Mutating a minibinder against an Rrf2 family transcriptional regulator

Target, an Rrf2 family transcriptional regulator from Bacteroidota: MKFNTKTRYGLRTMIELAVQGTERGVYQKEISERQEISFKYLDQIIASLKASGLIVNSEGRMSGYILAKDPEKISVYDIYKAFEHELMIIECLKGEGKCSRERLCAAREFWNGLNDIIINYLESTSLIELAIKQEEINEGEAASMFYI

Starting binder, 71 residues: RRARVRATVTVGGVTATDAAAISAKNTRRVSLPWGTIEYEAADDADDEEVRRRVRRARMAALRELYRRRKQ

Modelled complex:
Amino acid sequence: MKFNTKTRYGLRTMIELAVQGTERGVYQKEISERQEISFKYLDQIIASLKASGLIVNSEGRMSGYILAKDPEKISVYDIYKAFEHELMIIECLKGEGKCSRERLCAAREFWNGLNDIIINYLESTSLIELAIKQEEINEGEAASMFYI
Amino acid sequence: RRARVRATVTVGGVTATDAAAISAKNTRRVSLPWGTIEYEAADDADDEEVRRRVRRARMAALRELYRRRKQ
């Protein structure tokens, strides 16, 4: 199972905004340089994040991006859904009647159980947790470079 | 010990402050979709120090929010 590239980079973008949250926000060039995502590709990522109500521009000339709401109300699953539809790890979980055995398949129930575990993990992981972990890494890197 | 900037950030109803003490000279309040920032700065505090204090206060507030939710 793979997540698409926009989802992966979108998560890193949201973490950057959560860590660097100030009045002016974070400029797209800063995100591009720090996260090593091309400026042009970030256009697509930012457009999706804005459309989902997760980020907005800060006010003023040369404004950056800021979180559109309290980061405690933003889960990893919210970010996933900005780029992808509901998580379905296999096709038969879509419930579109594509499988004639849908009501008769114990394997489908097994896969549905796994699918729920993955969704629950994404829903239970808040942007705050990832921002805290990222800041701890940043602080460790700064200290290491200072003493070397 | 004497910081040139005091920054207070509120996120999710949790407030945190970076800096121990300061004589208030310039006060600024900003309301943002994710929370609020209030800071007091000496006359010649630079923007980088303001941004650093705000970021640290915000991170402290986020750590406290996370700690409460793990209850």

The target site spans a stretch from Ala18 to Gly25, another from Ile66 to Lys73, and a helix face from Ile128 to Glu139. The binder meets it with a helix, several strands and a loop. All structures and outcomes here are computed, with each mutation's effect estimated from a predicted complex and nothing measured. Every variant is made from the baseline, the best design so far, and compared with it.

Problem: What does Y66G, in the binder's helix, do?

Solution: Predicted affinity is lower. Tyr66 lies against the target's Ile128, Glu129 and Ile132, whereas the glycine variant cannot be placed reliably. Glycine removes the ring and favors helices poorly, and either could matter.

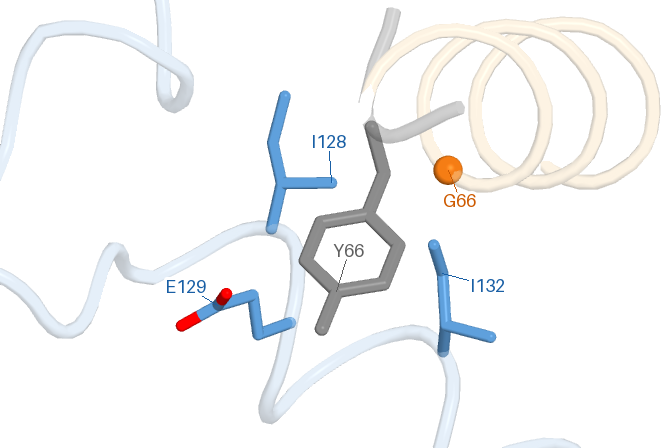
Y66G near target Ile128, Glu129 and Ile132, with the old side chain gray, the new residue orange and the target's residues blue. In every panel, a dashed line is a polar contact in that particular model; the text goes by what most predictions agree on, which may be fewer bonds.

Problem: How does L65F, one position earlier, fare?

Solution: It is predicted to be harmful. Leu65 rests on the target's Glu72 and Ile128, and with phenylalanine the binding arrangement becomes uncertain. A rigid ring may fit this spot poorly.

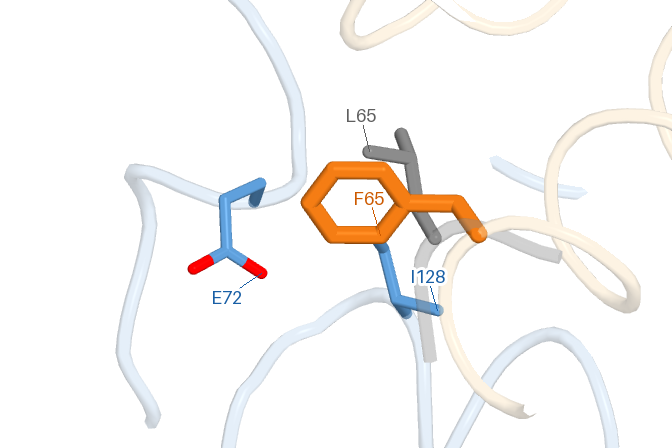
L65F beside target Glu72 and Ile128.

Problem: What follows from G12K, in a binder loop?

Solution: Predicted affinity drops. Gly12 only grazes the target's Asp70 and Glu72. Lysine contacts both and forms a salt bridge with Glu72, but also nears the target's positive Lys73. Binder Val11 loses target Pro71, and binder Met59 loses target Val19. These costs may outweigh the new charge pair.

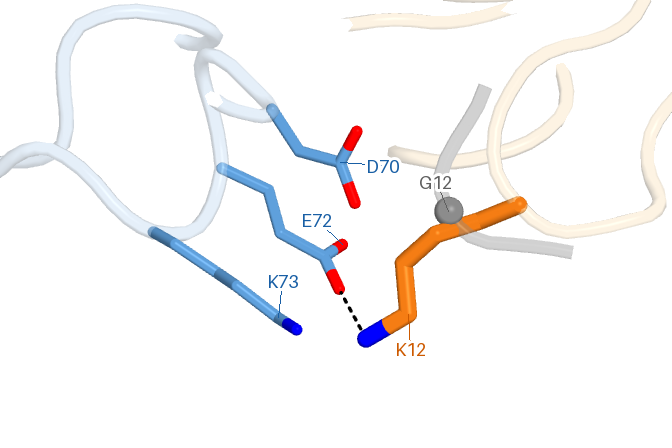
G12K with target Asp70, Glu72 and Lys73.

Problem: What is the effect of I37L, in the binder's fourth strand?

Solution: The swap is predicted to be harmful. Ile37 sits against the target's Thr22 and Glu23, while leucine only brushes Glu23. Binder Met59 again loses target Val19. Although the two side chains are isomers, isoleucine branches nearer the backbone, which may suit this strand better.

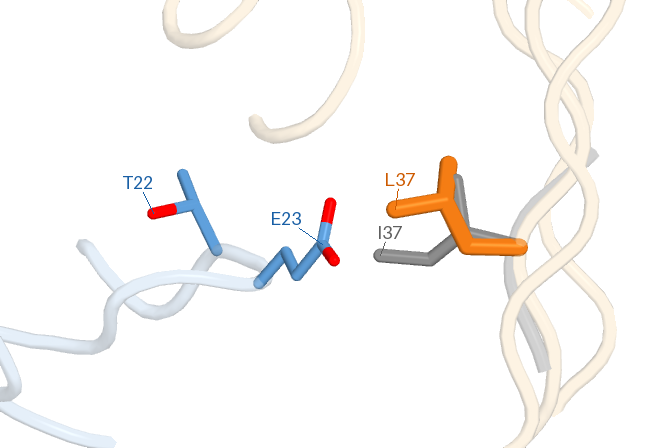
I37L next to target Thr22 and Glu23.

Problem: How do V30R, in the third strand, and R51W, in the helix, fare together?

Solution: Predicted affinity is lower. Arg30 keeps valine's contact with target Glu23 and adds a salt bridge to target Glu59. Trp51 trades arginine's contact with the like-charged target Arg24 for one with Gln20, keeping Thr22. Binder Val54 loses that threonine, and binder Leu32 gains target Glu23. The charges look better matched, so the contacts do not readily explain the result.

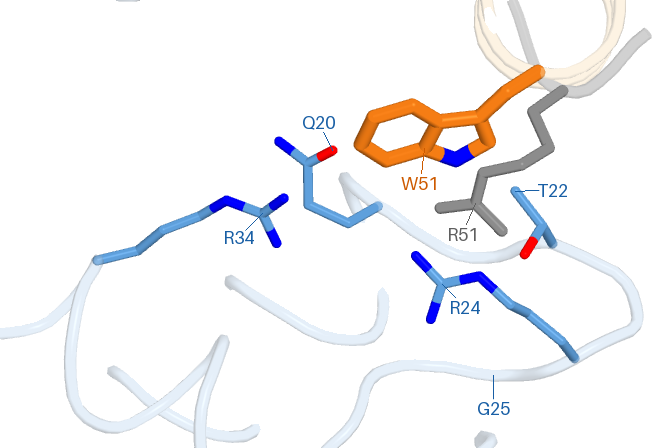
R51W among target Gln20, Thr22 and Arg24.

Problem: What happens with R58F and L65Q, both in the helix?

Solution: Predicted affinity is higher, and this variant becomes the baseline. Phe58 covers the target's Ala18 and Gly21 as arginine did, without the hydrogen bond to Ala18's backbone. Gln65 keeps leucine's contact with target Ile128 and hydrogen-bonds to target Asp70 and Glu72. Binder Trp34 also gains target Gly21 and Lys69. A ring over small residues and an amide beside acids both make chemical sense, but their contributions cannot be separated.

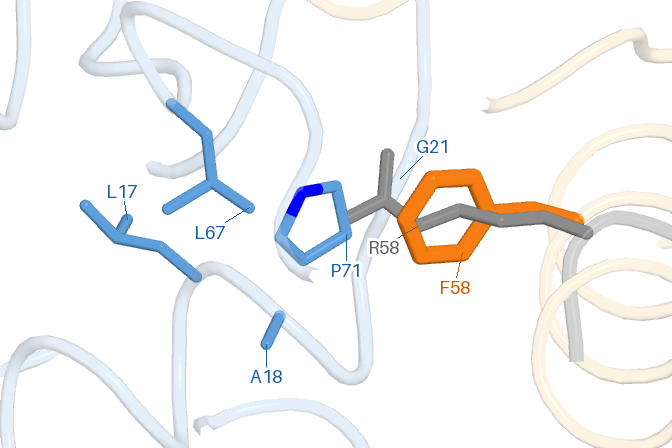
R58F near target Ala18, Gly21 and Pro71.

Problem: What do the helix mutations F58L and R63P do?

Solution: Predicted affinity is much lower. In the baseline, Phe58 covers target Ala18 and Gly21, and Arg63 touches target Ile132 and pairs with Glu139. The variant has no dependable placement. Proline may disrupt the helix, though the loss of the ring could also contribute.

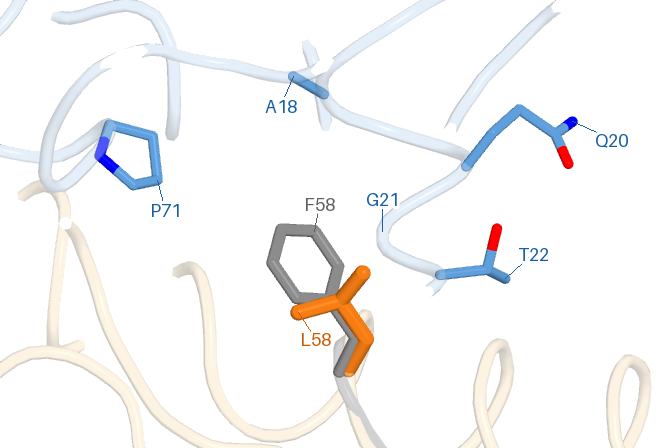
F58L, laid onto the earlier design's pose, near target Ala18, Gly21 and Pro71.

Problem: How does A41M, in the fourth strand, fare?

Solution: It is predicted to be helpful and is carried forward. Neither alanine nor methionine makes steady contact with the target. Nearby, binder Tyr39 gains a hydrogen bond to target Glu23, while binder Ile37 loses target Thr22. The benefit is presumably indirect, perhaps through the way the strand settles.

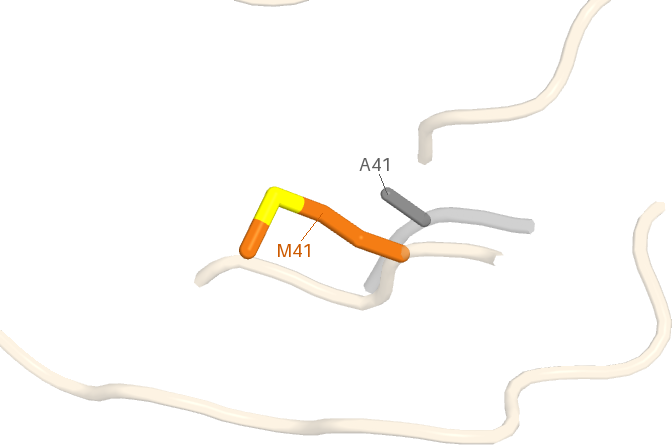
A41M, with no target residue close enough to be drawn.

Problem: What comes of R51N with R63F, both in the helix?

Solution: Together they are predicted to be harmful. Position 51 moves from target Arg24 to Thr22. Phe63 keeps target Ile132 and adds Glu135, but cannot make arginine's salt bridge to Glu139. Binder Val54 loses target Thr22, binder Met59 loses target Ile132, and binder Gln65 loses its hydrogen bond to target Asp70. Any of these losses could contribute.

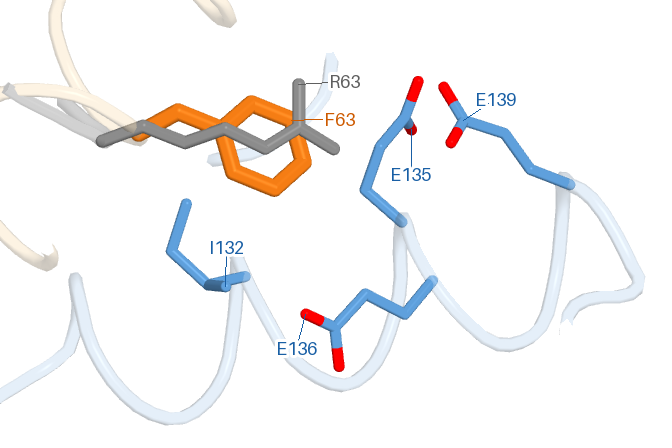
R63F facing target Ile132, Glu135 and Glu139.

Problem: And the helix pair R51H and F58M?

Solution: Predicted affinity falls. His51 contacts target Thr22 in place of Arg24. Where Phe58 lay on target Gly21, methionine merely skims Ala18. Binder Arg55 gains a hydrogen bond to the backbone of target Val19. Looser packing at 58 is a plausible cause, but neither mutation is tested alone.

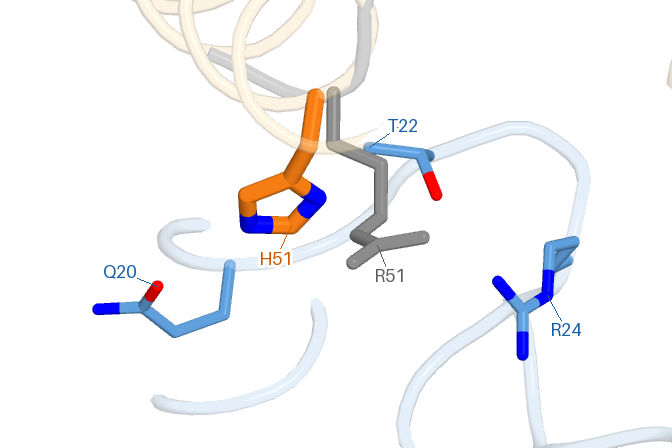
R51H beside target Gln20, Thr22 and Arg24.

Problem: What does L62F, in the helix, do?

Solution: It is predicted to be harmful. The ring keeps leucine's contact with target Ile128 and reaches Pro71, and binder Trp34 gains contacts along target Leu67, Ala68 and Asp70. However, binder Val11 loses target Pro71, binder Phe58 loses target Gly21, and binder Arg55 loses a salt bridge to target Glu135. The extra bulk seems to displace its neighbors.

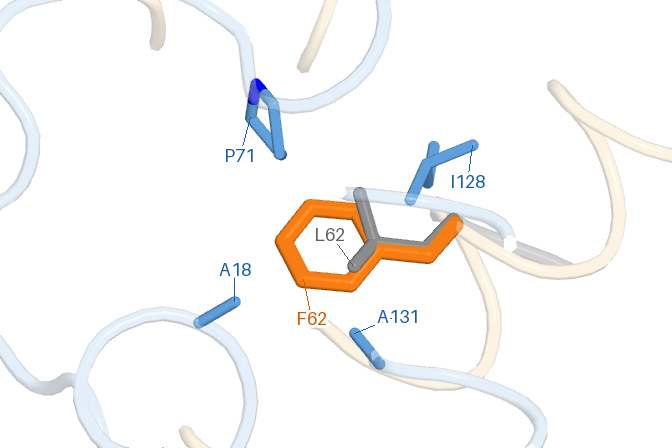
L62F near target Pro71 and Ile128.

Problem: What if L62F comes with R69A, farther along the helix?

Solution: Predicted affinity is lower than the baseline's. Phe62 again adds target Pro71, as does binder Trp34, while binder Val11 loses it and binder Pro33 loses target Ala68. Ala69 hardly reaches target Glu72, giving up arginine's salt bridge. Since L62F is unfavorable by itself, the cost of R69A remains unclear.

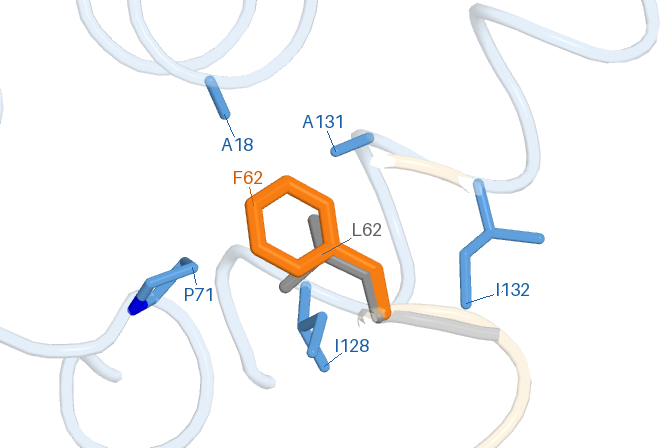
L62F, in the variant with R69A, near target Pro71, Ile128 and Ile132.

Problem: How does W34L, in a binder loop, fare?

Solution: Predicted affinity falls sharply. Trp34 spans the target's Gly21, Leu67 and Lys69, and the leucine variant has no reliable binding position. Leucine is probably too small to bridge these two stretches of the target.

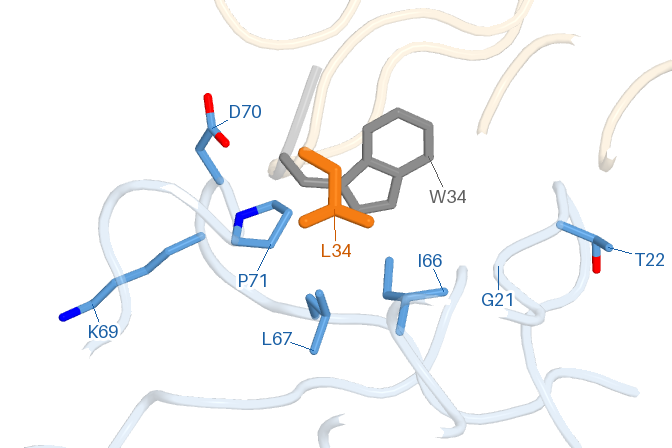
W34L among target Gly21, Leu67 and Lys69.

Problem: What follows from F58A and Y66W in the helix?

Solution: The pair is predicted to be very harmful. Phe58 covers target Gly21, and Tyr66 lies on target Ile128, Glu129 and Ile132. With both replaced, the modelled complex is too uncertain to read. Alanine may leave a gap, tryptophan may crowd the target's helix, or both.

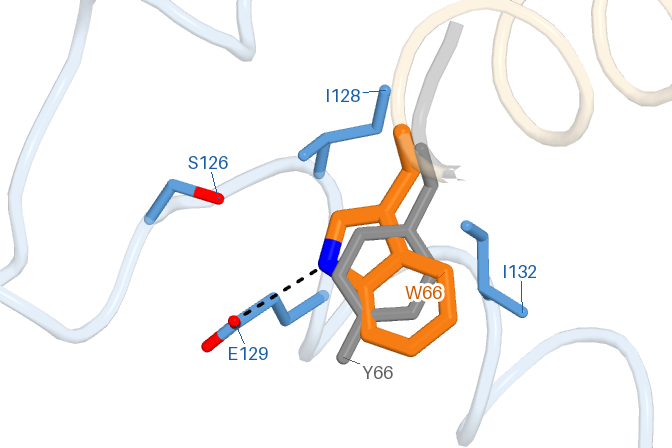
Y66W by target Ile128, Glu129 and Ile132.

Problem: What do R52E and Q65E, both in the helix, do?

Solution: Predicted affinity rises, making this the baseline. Position 52 has no lasting target contact before or after. Glu65 still rests on target Glu72 and Ile128, but loses glutamine's hydrogen bonds and sits near the like-charged Asp70. Binder Phe58 gains target Pro71, while binder Val11 shifts from that proline to Asp70. The contacts do not clearly explain the gain, and neither mutation can be credited alone.

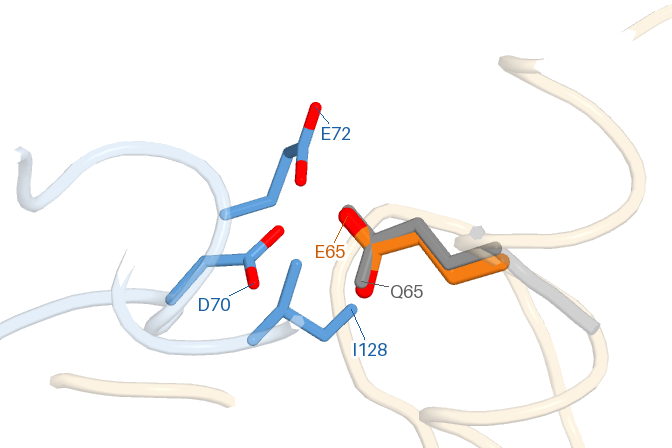
Q65E with target Asp70, Glu72 and Ile128.

Problem: How do I37V, in the fourth strand, and M59Y, in the helix, fare?

Solution: Predicted affinity is far lower. Ile37 touches target Glu23, and Met59 fits among target Val19, Ile132 and Glu135. The variant cannot be positioned with confidence. A stiff ring may not fit where flexible methionine does, and valine's shorter reach may also count.

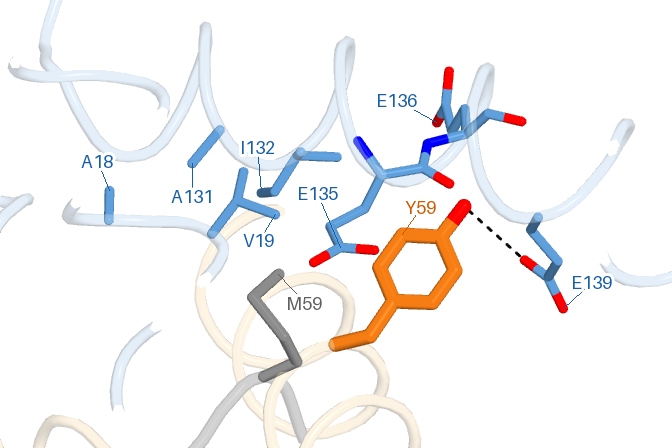
M59Y among target Val19, Ile132 and Glu135.

Problem: What happens with F58M and Y66K in the helix?

Solution: They are predicted to be strongly harmful. Met58 loses the ring's contact with target Pro71 and only grazes Gly21. Lys66 keeps target Glu129 and Ile132 but loses Ile128. Binder Trp34 gains contacts, yet binder Val11 loses target Asp70, binder Met59 loses target Val19, and binder Arg28 loses its salt bridge to target Glu23. Removing both rings probably loosens the interface.

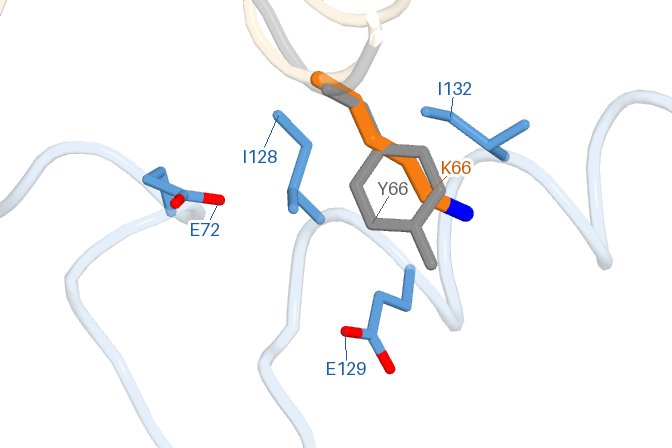
Y66K near target Ile128, Glu129 and Ile132.

The best design carries A41M, R52E, R58F and L65E, the last by way of glutamine. Its predicted affinity is far higher than that of the starting binder, and its interface is modelled with confidence.

Final binder: RRARVRATVTVGGVTATDAAAISAKNTRRVSLPWGTIEYEMADDADDEEVRERVRRAFMAALREEYRRRKQ

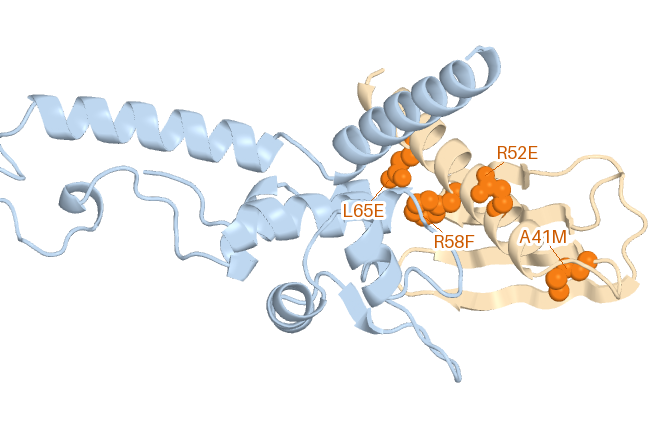
The final complex, with the target pale blue, the binder pale orange and the side chains that differ from the start as orange spheres.

For this target, the predictions favor a closely fitted, largely nonpolar center. Binder Trp34 bridges target Gly21, Leu67 and Lys69, and binder Tyr66 covers target Ile128 and Ile132. Binder Leu62 suits target Pro71 and Ile128 better than a ring does, and isoleucine is preferred to leucine at binder position 37. Binder Phe58, over target Gly21 and Pro71, and flexible Met59, by target Val19 and Ile132, also look worth keeping, though both are only changed alongside other mutations.

Around that center, the favored design is polar. Binder Arg28, Arg55, Arg63 and Arg69 pair with target Glu23, Glu135, Glu139 and Glu72, respectively, and binder Tyr39 hydrogen-bonds to target Glu23. Glutamine and glutamate at binder position 65 each appear in improved variants, as do Met41 and Glu52 away from the contacts.

The predictions argue against shrinking binder Trp34 or Tyr66, putting phenylalanine at 62 or 65, and probably placing proline in the helix. They also caution against judging by charge alone: variants that add a salt bridge at 12 or 30, or replace Arg51 beside target Arg24, all have lower predicted affinity.